The target was an Fe-S oxidoreductase from Pseudomonadota.

Target sequence: MTTLTQLQAEIDARVDSIRAENPDWLCRRGCDGCCHRLAEIPQLTAAEWALLQQGLATLPQALLQNIGRNIAALETQHSRPIVCPLLDQTTGACRVYSYRPIACRTYGFYVQRDKGLYCNDIESQVDSGALNDVVWGNQDAIDQRLKCTGESRELTAWFSGWFEME

Starting nanobody, numbered sequentially along the chain: QVQLVESGGALVQPGGSLRLSCAASGFTIRNYLLRWYRQAPGKEREWVAGMFSSPESKSYEDSVKGRFTISRDDARNTVYLQMNSLKPEDTAVYYCNVFKRNDYWGQGTQVTVSS

Here is the predicted structure of the unmutated complex.
């Protein structure tokens, strides 16, 4: 079991615990709110990129070509927020859901110092006091362990070798 | 001219092993997505295994995990599929596929697993 696999299992356990205690929890498979409004191009460590490549290797050629076009467009986009290049905008599903980077797994369930890493809808519930009993995950603890999984680069930088012509 | 040539397909008994090879010419495989597919009679072609640049980027269809290993030899410009613990349901034509902007296919090599 690799360090990344251990982090994923720990995060999954935290996510499952929160959902079990909150059956109407807003963050679930099929919710694409955060994927439409990324603040920056995602950063992935080398291990996270290797895992993502496992997911990409399973995809049909048409989807791979579409992802490639999205990445190319993103390389020249300066405006924010961005739409995740791996999002299926028709269905709201991540094309590589089981291979998502750690940040995608923690968002909606983790806090960092005094800042919640979640959408405005969850923030509104927190501000109202409705989620006072939630045991949030600790993002700093995750980030420290994630640093050990290799060099971090922007998603677009990882993809650059993908599109080179021979 | 891009060309992919598979070899190594054979008739083997259940529990046996085979290594398939896919020799590429006209390009270097280094930065391509490398995949194996198979097609059994009367069925659609299905993905079996894939890998990219990272050694940890290997992935497999569930029914072959732990039995099949995809690998590459960049110096020989060749992709391999090591198939162990073969079962009758592995009987198929196996195709090499490479992808970067377009995909390219080999002609296939027949693997038959029967007693």
């Amino acid at each position: 079991m690799t360090t990344l696999t251990q982090l994923q299992a720990e995060i999954d356990a935290r996510v499952d615990s929160i959902r079990a205690e909150n059956p109407d929890w807003l963050c679930r498979r099929g919710c694409d709110g955060c994927c439409h409004r990324l603040a920056e191009i995602p950063q992935l460590t080398a291990a996270e990129w290797a895992l993502l490549q496992q997911g990409l290797a399973t995809l049909p050629q048409a989807l791979l070509q579409n992802i490639g076009r999205n990445i190319a467009a993103l390389e020249t986009q300066h405006s924010r927020p961005i739409v995740c290049p791996l999002l299926d905008q028709t269905t709201g599903a991540c094309r590589v859901y089981s291979y998502r980077p750690i940040a995608c797994r923690t968002y909606g369930f983790y806090v960092q110092r005094d800042k919640g890493l979640y959408c405005n809808d969850i923030e509104s519930q927190v501000d109202s006091g409705a989620l006072n009993d939630v045991v949030w995950g600790n993002q700093d603890a995750i980030d420290q362990r994630l640093k050990c999984t290799g060099e971090s680069r922007e998603l677009t930088a990882w993809f650059s070798g993908w599109f080179e012509m021979e | 001219q891009v060309q992919l040539v598979e070899s190594g397909g054979a008739l083997v008994q259940p529990g046996g092993s085979l290594r398939l090879s896919c020799a590429a010419s006209g390009f270097t495989i280094r930065n391509y997505l490398l995949r194996w597919y198979r097609q059994a009679p009367g069925k659609e072609r299905e993905w079996v295994a894939g890998m990219f640049s990272s050694p940890e980027s290997k992935s497999y269809e569930d029914s072959v995990k732990g039995r099949f290993t995809i690998s590459r030899d960049d110096a020989r410009n060749t992709v391999y599929l090591q198939m162990n613990s073969l079962k009758p349901e592995d009987t198929a034509v196996y195709y090499c596929n490479v992808f970067k902007r377009n995909d390219y296919w080999g002609q296939g090599t027949q693997v038959t697993v029967s007693s």

All structures here were generated by a model, and the effects on binding were predicted from them rather than measured.

The first step combined S59I and K100E, and predicted affinity was far lower. The binder's S59, in CDR2, had hydrogen-bonded to the backbone of the target's Q54, while K100, in CDR3, had lain against target residues W162, F163 and E164 and bonded to the E164 backbone. The variant had no reliable pose. Isoleucine lacks serine's hydroxyl, and glutamate brings negative charge to an acidic tail, so either could have been responsible.

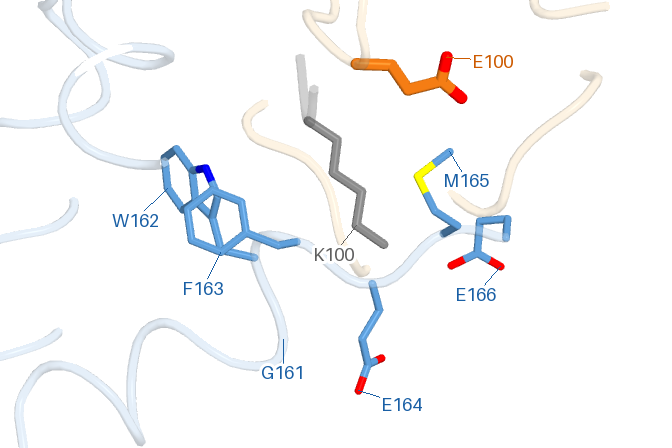
K100E beside target residues G161 to E166, overlaid on the earlier pose, with the old side chain gray, the new one orange and the target blue. Here and below, any dashes link polar atoms that lie close in one sampled model; a bond that most other predictions lack is treated as absent in the text.

E56M with K100L, again made on the starting design, also ranked far lower, and the model could not place it confidently. The binder's E56 had bonded to the target's Q54 through its backbone, which methionine could in principle still do. That cast more suspicion on K100L: leucine has no amino group to offer the target's E164.

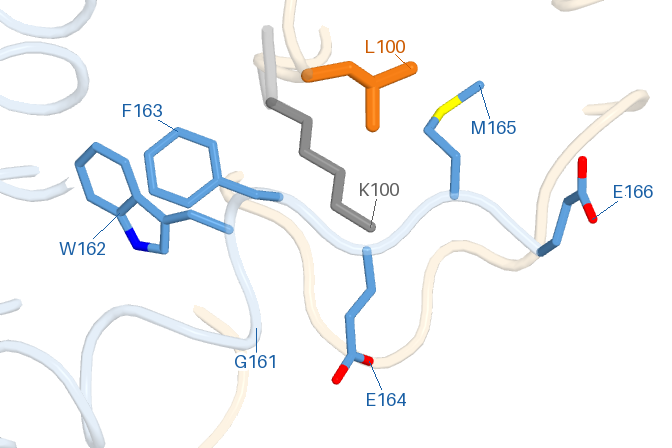
K100L next to target residues G161 to E166.

The CDR2 pair F52Y and S53N was predicted to bind much more weakly. The binder's F52 had rested against the target's Q53 and W162, while its neighbor S53 only grazed Q53. With no dependable pose to inspect, one possible explanation was that tyrosine's hydroxyl did not fit where the plain ring had sat.

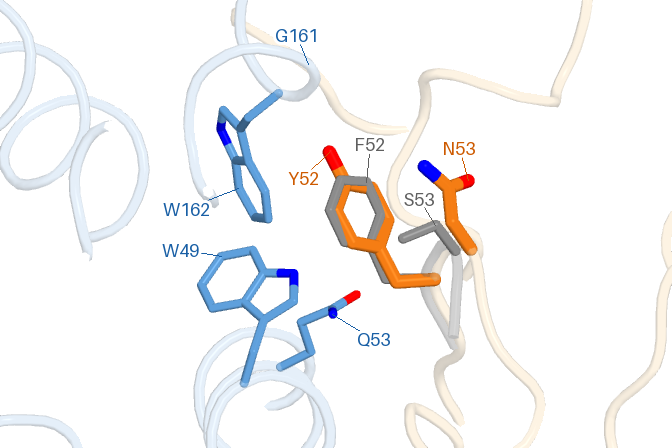
F52Y and S53N overlaid on the earlier pose, with target residues W49, Q53, G161 and W162.

Changing F99H and K100T together was predicted to be strongly deleterious, and left the binding mode uncertain. The binder's F99 had nestled against the target's L64, Q65 and W162. Histidine is smaller and more polar, and threonine has much less reach than lysine, so both CDR3 mutations may have loosened the hold on the target's tail.

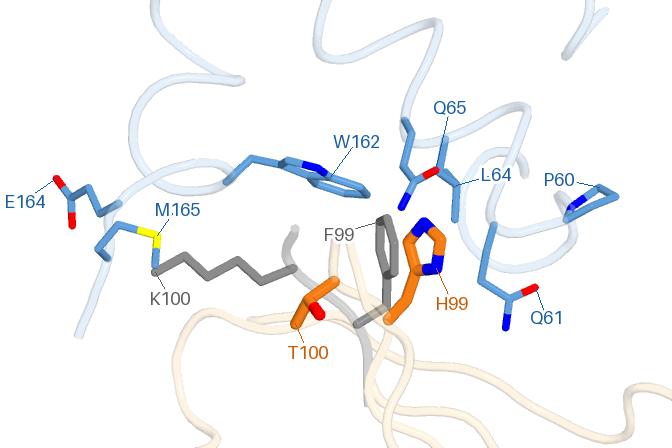
F99H and K100T overlaid on the earlier pose, with target residues including L64, Q65, W162 and E164.

K58N, alone in CDR2, gave a higher predicted affinity and became the template. Lysine and asparagine both just brushed the target's Q54, so local contacts did not explain the gain. Elsewhere, the binder's R35 gained a hydrogen bond to the target's A57 backbone, F99 met the target's F163, and N102 bonded to the target's Q65. Bonds from the binder's T28 to E166 and D103 to Q61 were lost. The interface seemed to have settled a little differently.

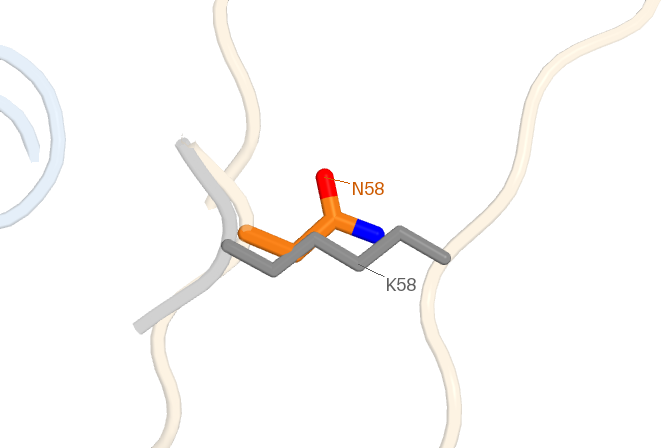
K58N, with no target residue near enough to be drawn.

Y32Q, in CDR1, ranked far below this new template and yielded no trustworthy pose. The binder's Y32 had made no consistent contact with the target, so no lost contact accounted for the drop. Its ring may have helped support the binding loops.

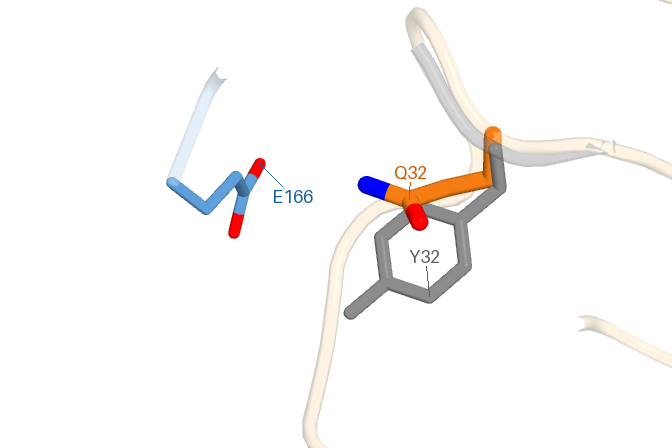
Y32Q and the target's E166.

Next came S53T and N102T, which together were predicted to bind more tightly and were carried forward. At binder position 53, threonine kept serine's side-chain hydrogen bond to the target's Q53, though not the backbone one. At 102, in CDR3, the hydrogen bond switched from the target's Q65 to Q61. The binder's R101 also took over from K100 in lying against the target's E164. Small hydroxyl side chains plausibly suited these glutamines, but neither mutation could be credited separately.

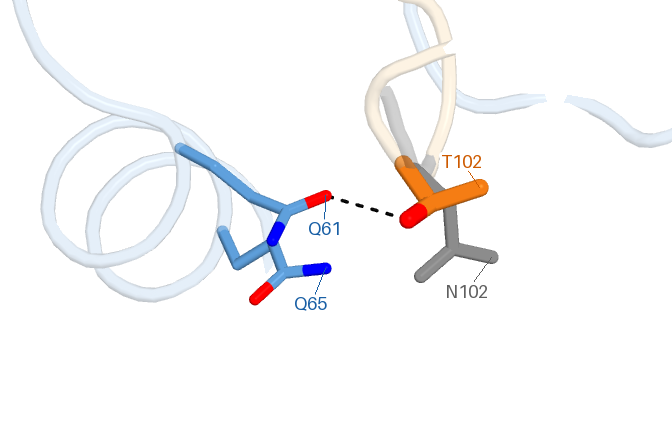
N102T with the target's Q61 and Q65.

With T102A and D103L, predicted affinity fell sharply and no convincing complex emerged. Both CDR3 positions had engaged the target's Q61, T102 by a hydrogen bond and D103 by packing and a backbone hydrogen bond. Alanine removed the hydroxyl and leucine replaced an acid with a hydrocarbon, probably making a poor match for glutamine's amide.

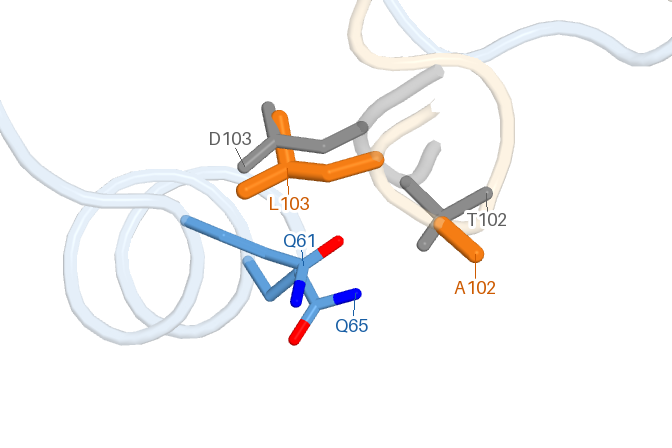
T102A and D103L overlaid on the earlier pose, with the target's Q61 and Q65.

F27L with D103E was predicted to be neutral, so the template was unchanged. Binder position 27, in CDR1, had no lasting target contact with either residue. E103 preserved aspartate's packing and backbone bond with the target's Q61, although the binder's R101 lost touch with E164. A longer acid apparently fitted here, at no evident advantage.

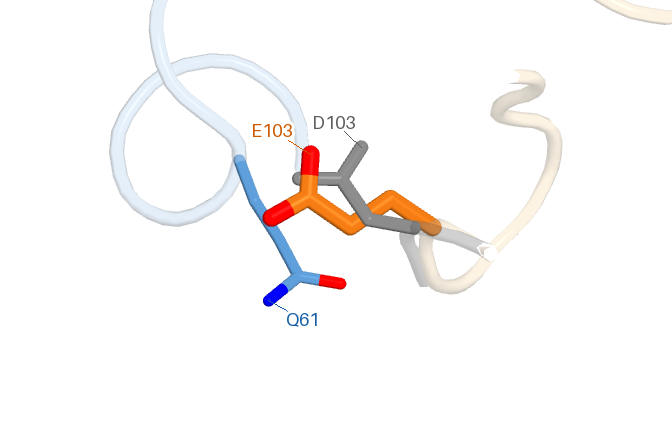
D103E beside the target's Q61.

The variant carrying S54D and T102N ranked much lower, without a well-defined pose. The binder's S54, in CDR2, had sat against the target's A50 and bonded to Q53 through both backbone and side chain. T102N gave up threonine's bond to the target's Q61, but restored a residue that earlier templates had tolerated. The likelier cause was therefore aspartate, which is larger than serine, charged, and unable to donate a side-chain hydrogen bond.

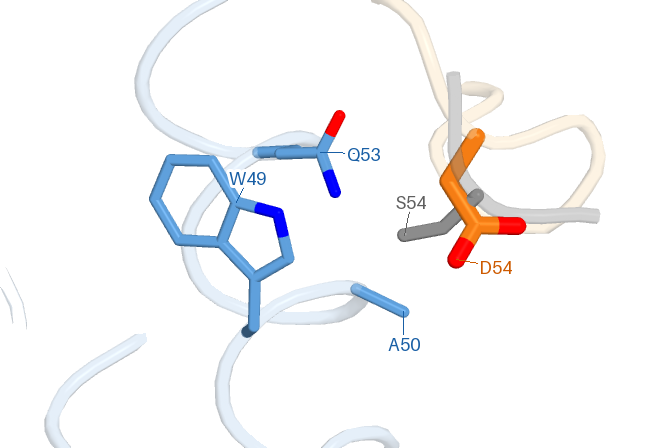
S54D with the target's W49, A50 and Q53.

R35L and F99L together were predicted to weaken binding greatly, and the pose became uncertain. The binder's R35, in CDR1, had hydrogen-bonded to the backbone of the target's A57 and L59, something a leucine side chain cannot do. F99 had spanned the target's Q61, L64, Q65 and F163, and leucine offered less surface for that job.

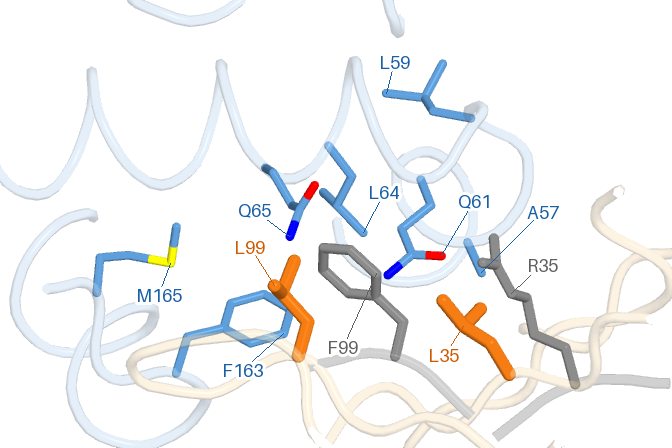
R35L and F99L with target residues including A57, L59, Q61, L64, Q65 and F163.

The CDR1 mutations I29S and R30K raised predicted affinity, and both joined the template. Neither original residue had touched the target consistently; afterward S29 skimmed the target's E166 and K30 still made no regular contact. Farther off, the binder's K100 came to rest against the target's E164 and E166, while T53 lost its bond to Q53, and S54 lost its A50 contact and its backbone bond to Q53. The benefit may have been indirect, through a shift toward the acidic tail.

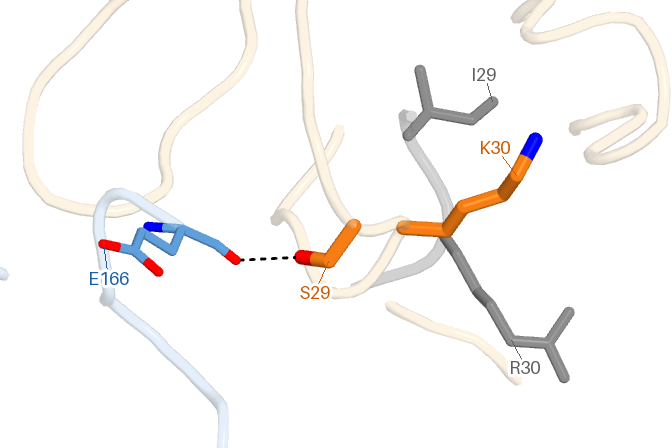
I29S and R30K near the target's E166, with the old binder overlaid on the new pose.

G50S with R101L was predicted to bind far more weakly, and could not be positioned with confidence. The binder's G50, in CDR2, had lain at the edge of contact with the target's A57. R101 had run along the target's E164 and M165 and bonded to Q65 through its backbone. Serine may have crowded the first site, while leucine removed a positive charge beside a glutamate at the second.

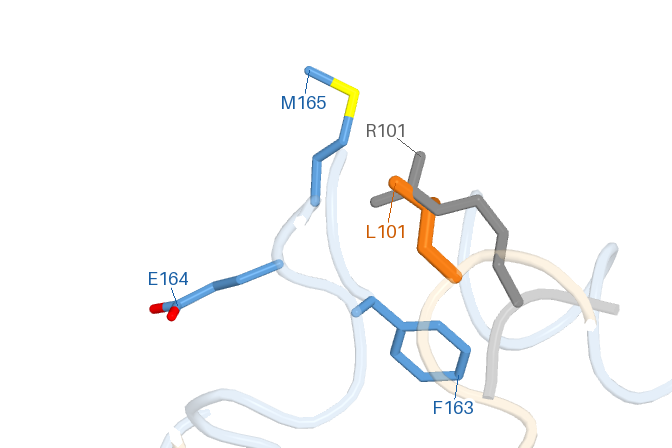
R101L with the target's F163, E164 and M165.

Predicted affinity was much lower for L33M plus F52N, which also lacked a credible pose. The binder's L33, in CDR1, had pressed on the target's A57, and F52 by now touched the target's Q53, L56, W162 and F163. Methionine was a fairly mild swap, whereas a small polar asparagine seemed a poor filler for that mostly hydrophobic patch.

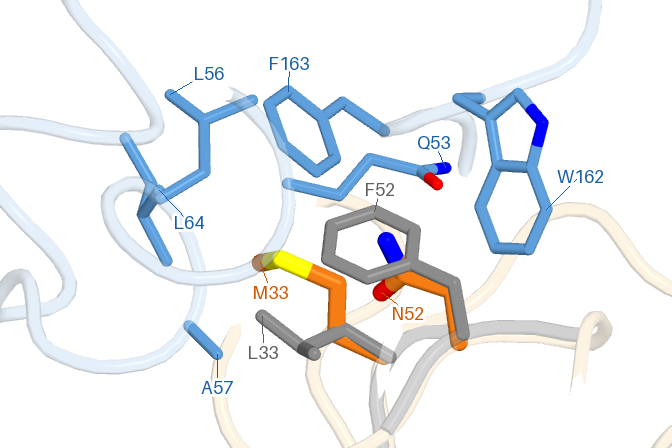
L33M and F52N overlaid on the earlier pose, with target residues including Q53, L56, A57, W162 and F163.

L33F paired with T102R ranked far lower too, with the binder's placement unresolved. Both introduced bulk, one where leucine had met the target's A57 and the other where threonine had bonded to the target's Q61. Crowding at either site could have explained the result.

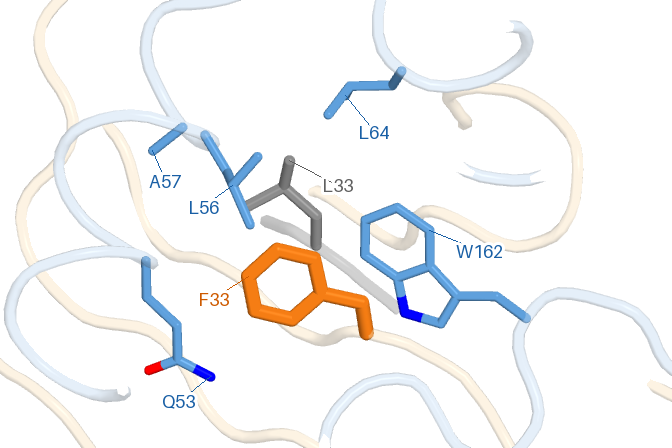
L33F among the target's Q53, L56, A57, L64 and W162.

T28P and F52L were predicted to be highly deleterious as a pair, and no reliable pose was found. The binder's T28 had only lightly touched the target's M165 and E166, but proline could have bent CDR1. Leucine at 52 stayed hydrophobic but lost the ring that had met the target's W162 and F163. Tyrosine, asparagine and leucine had now all fared badly there, suggesting a preference for phenylalanine itself, though each came with another mutation.

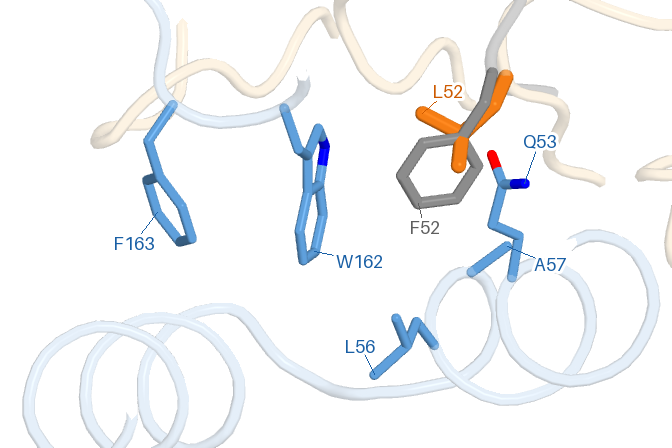
F52L with the target's Q53, L56, A57, W162 and F163.

R35G on its own caused a large fall in predicted affinity and left no clear binding mode. Glycine removed the side chain that had packed against the target's A57 and bonded to the A57 and L59 backbone. Carbonyls at the end of a helix are natural partners for arginine, and losing that pairing would also fit the earlier R35L result.

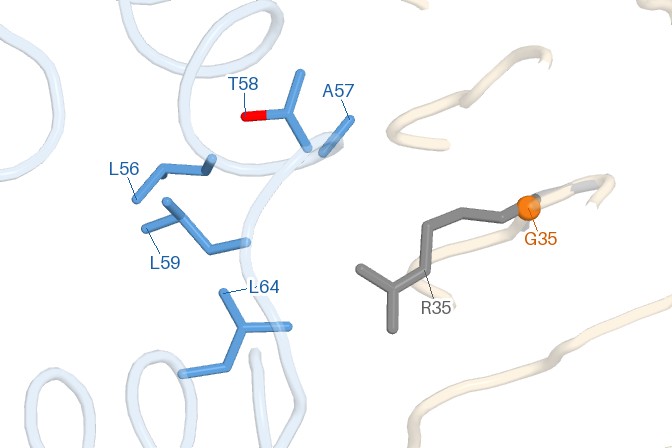
R35G overlaid on the earlier pose, with target residues L56 to L59 and L64.

G50L, another single mutation, was predicted to bind much more weakly, again without a dependable pose. Glycine had only just reached the target's A57, and leucine probably filled space the target's helix needed. The same crowding could have contributed with G50S.

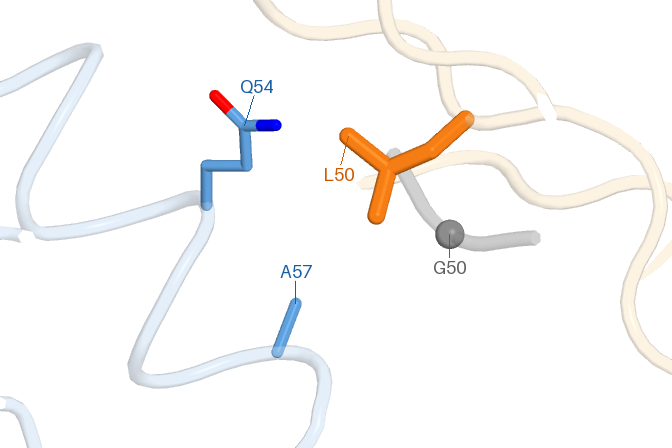
G50L with the target's Q54 and A57.

The best design was thus the template carrying K58N, S53T, N102T, I29S and R30K. It ranked far above the starting nanobody and had a confidently modelled interface.

Final sequence: QVQLVESGGALVQPGGSLRLSCAASGFTSKNYLLRWYRQAPGKEREWVAGMFTSPESNSYEDSVKGRFTISRDDARNTVYLQMNSLKPEDTAVYYCNVFKRTDYWGQGTQVTVSS

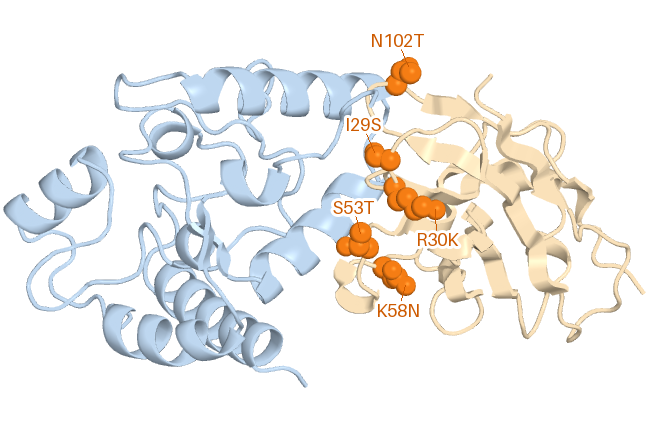
The whole final complex, with the target pale blue, the binder pale orange and the side chains that differ from the start as orange spheres.

For this target, the predictions favored a close fit around the helix carrying Q53, Q54 and A57. On the binder, that meant arginine at 35 for the target's A57 and L59 backbone, and glycine at 50 to leave room; single mutations supported both. The binder's L33 and framework W47 packed on the target's A57, while small polar S54 and S59 lined the helix.

With less certainty, because the mutations came in pairs, the predictions favored phenylalanine at binder positions 52 and 99 for the target's L56, L64, W162 and F163. They also favored long, positive side chains at 100 and 101 by the acidic tail, and threonine at 102 with either acid at 103 beside the target's Q61.

The changes to avoid, by these predictions, were removing the binder's R35, adding bulk at 50 and replacing Y32 with glutamine, and probably also altering the two interface phenylalanines or stripping positive charge from CDR3. The predicted gains came from modest changes around the rim that left these central residues in place.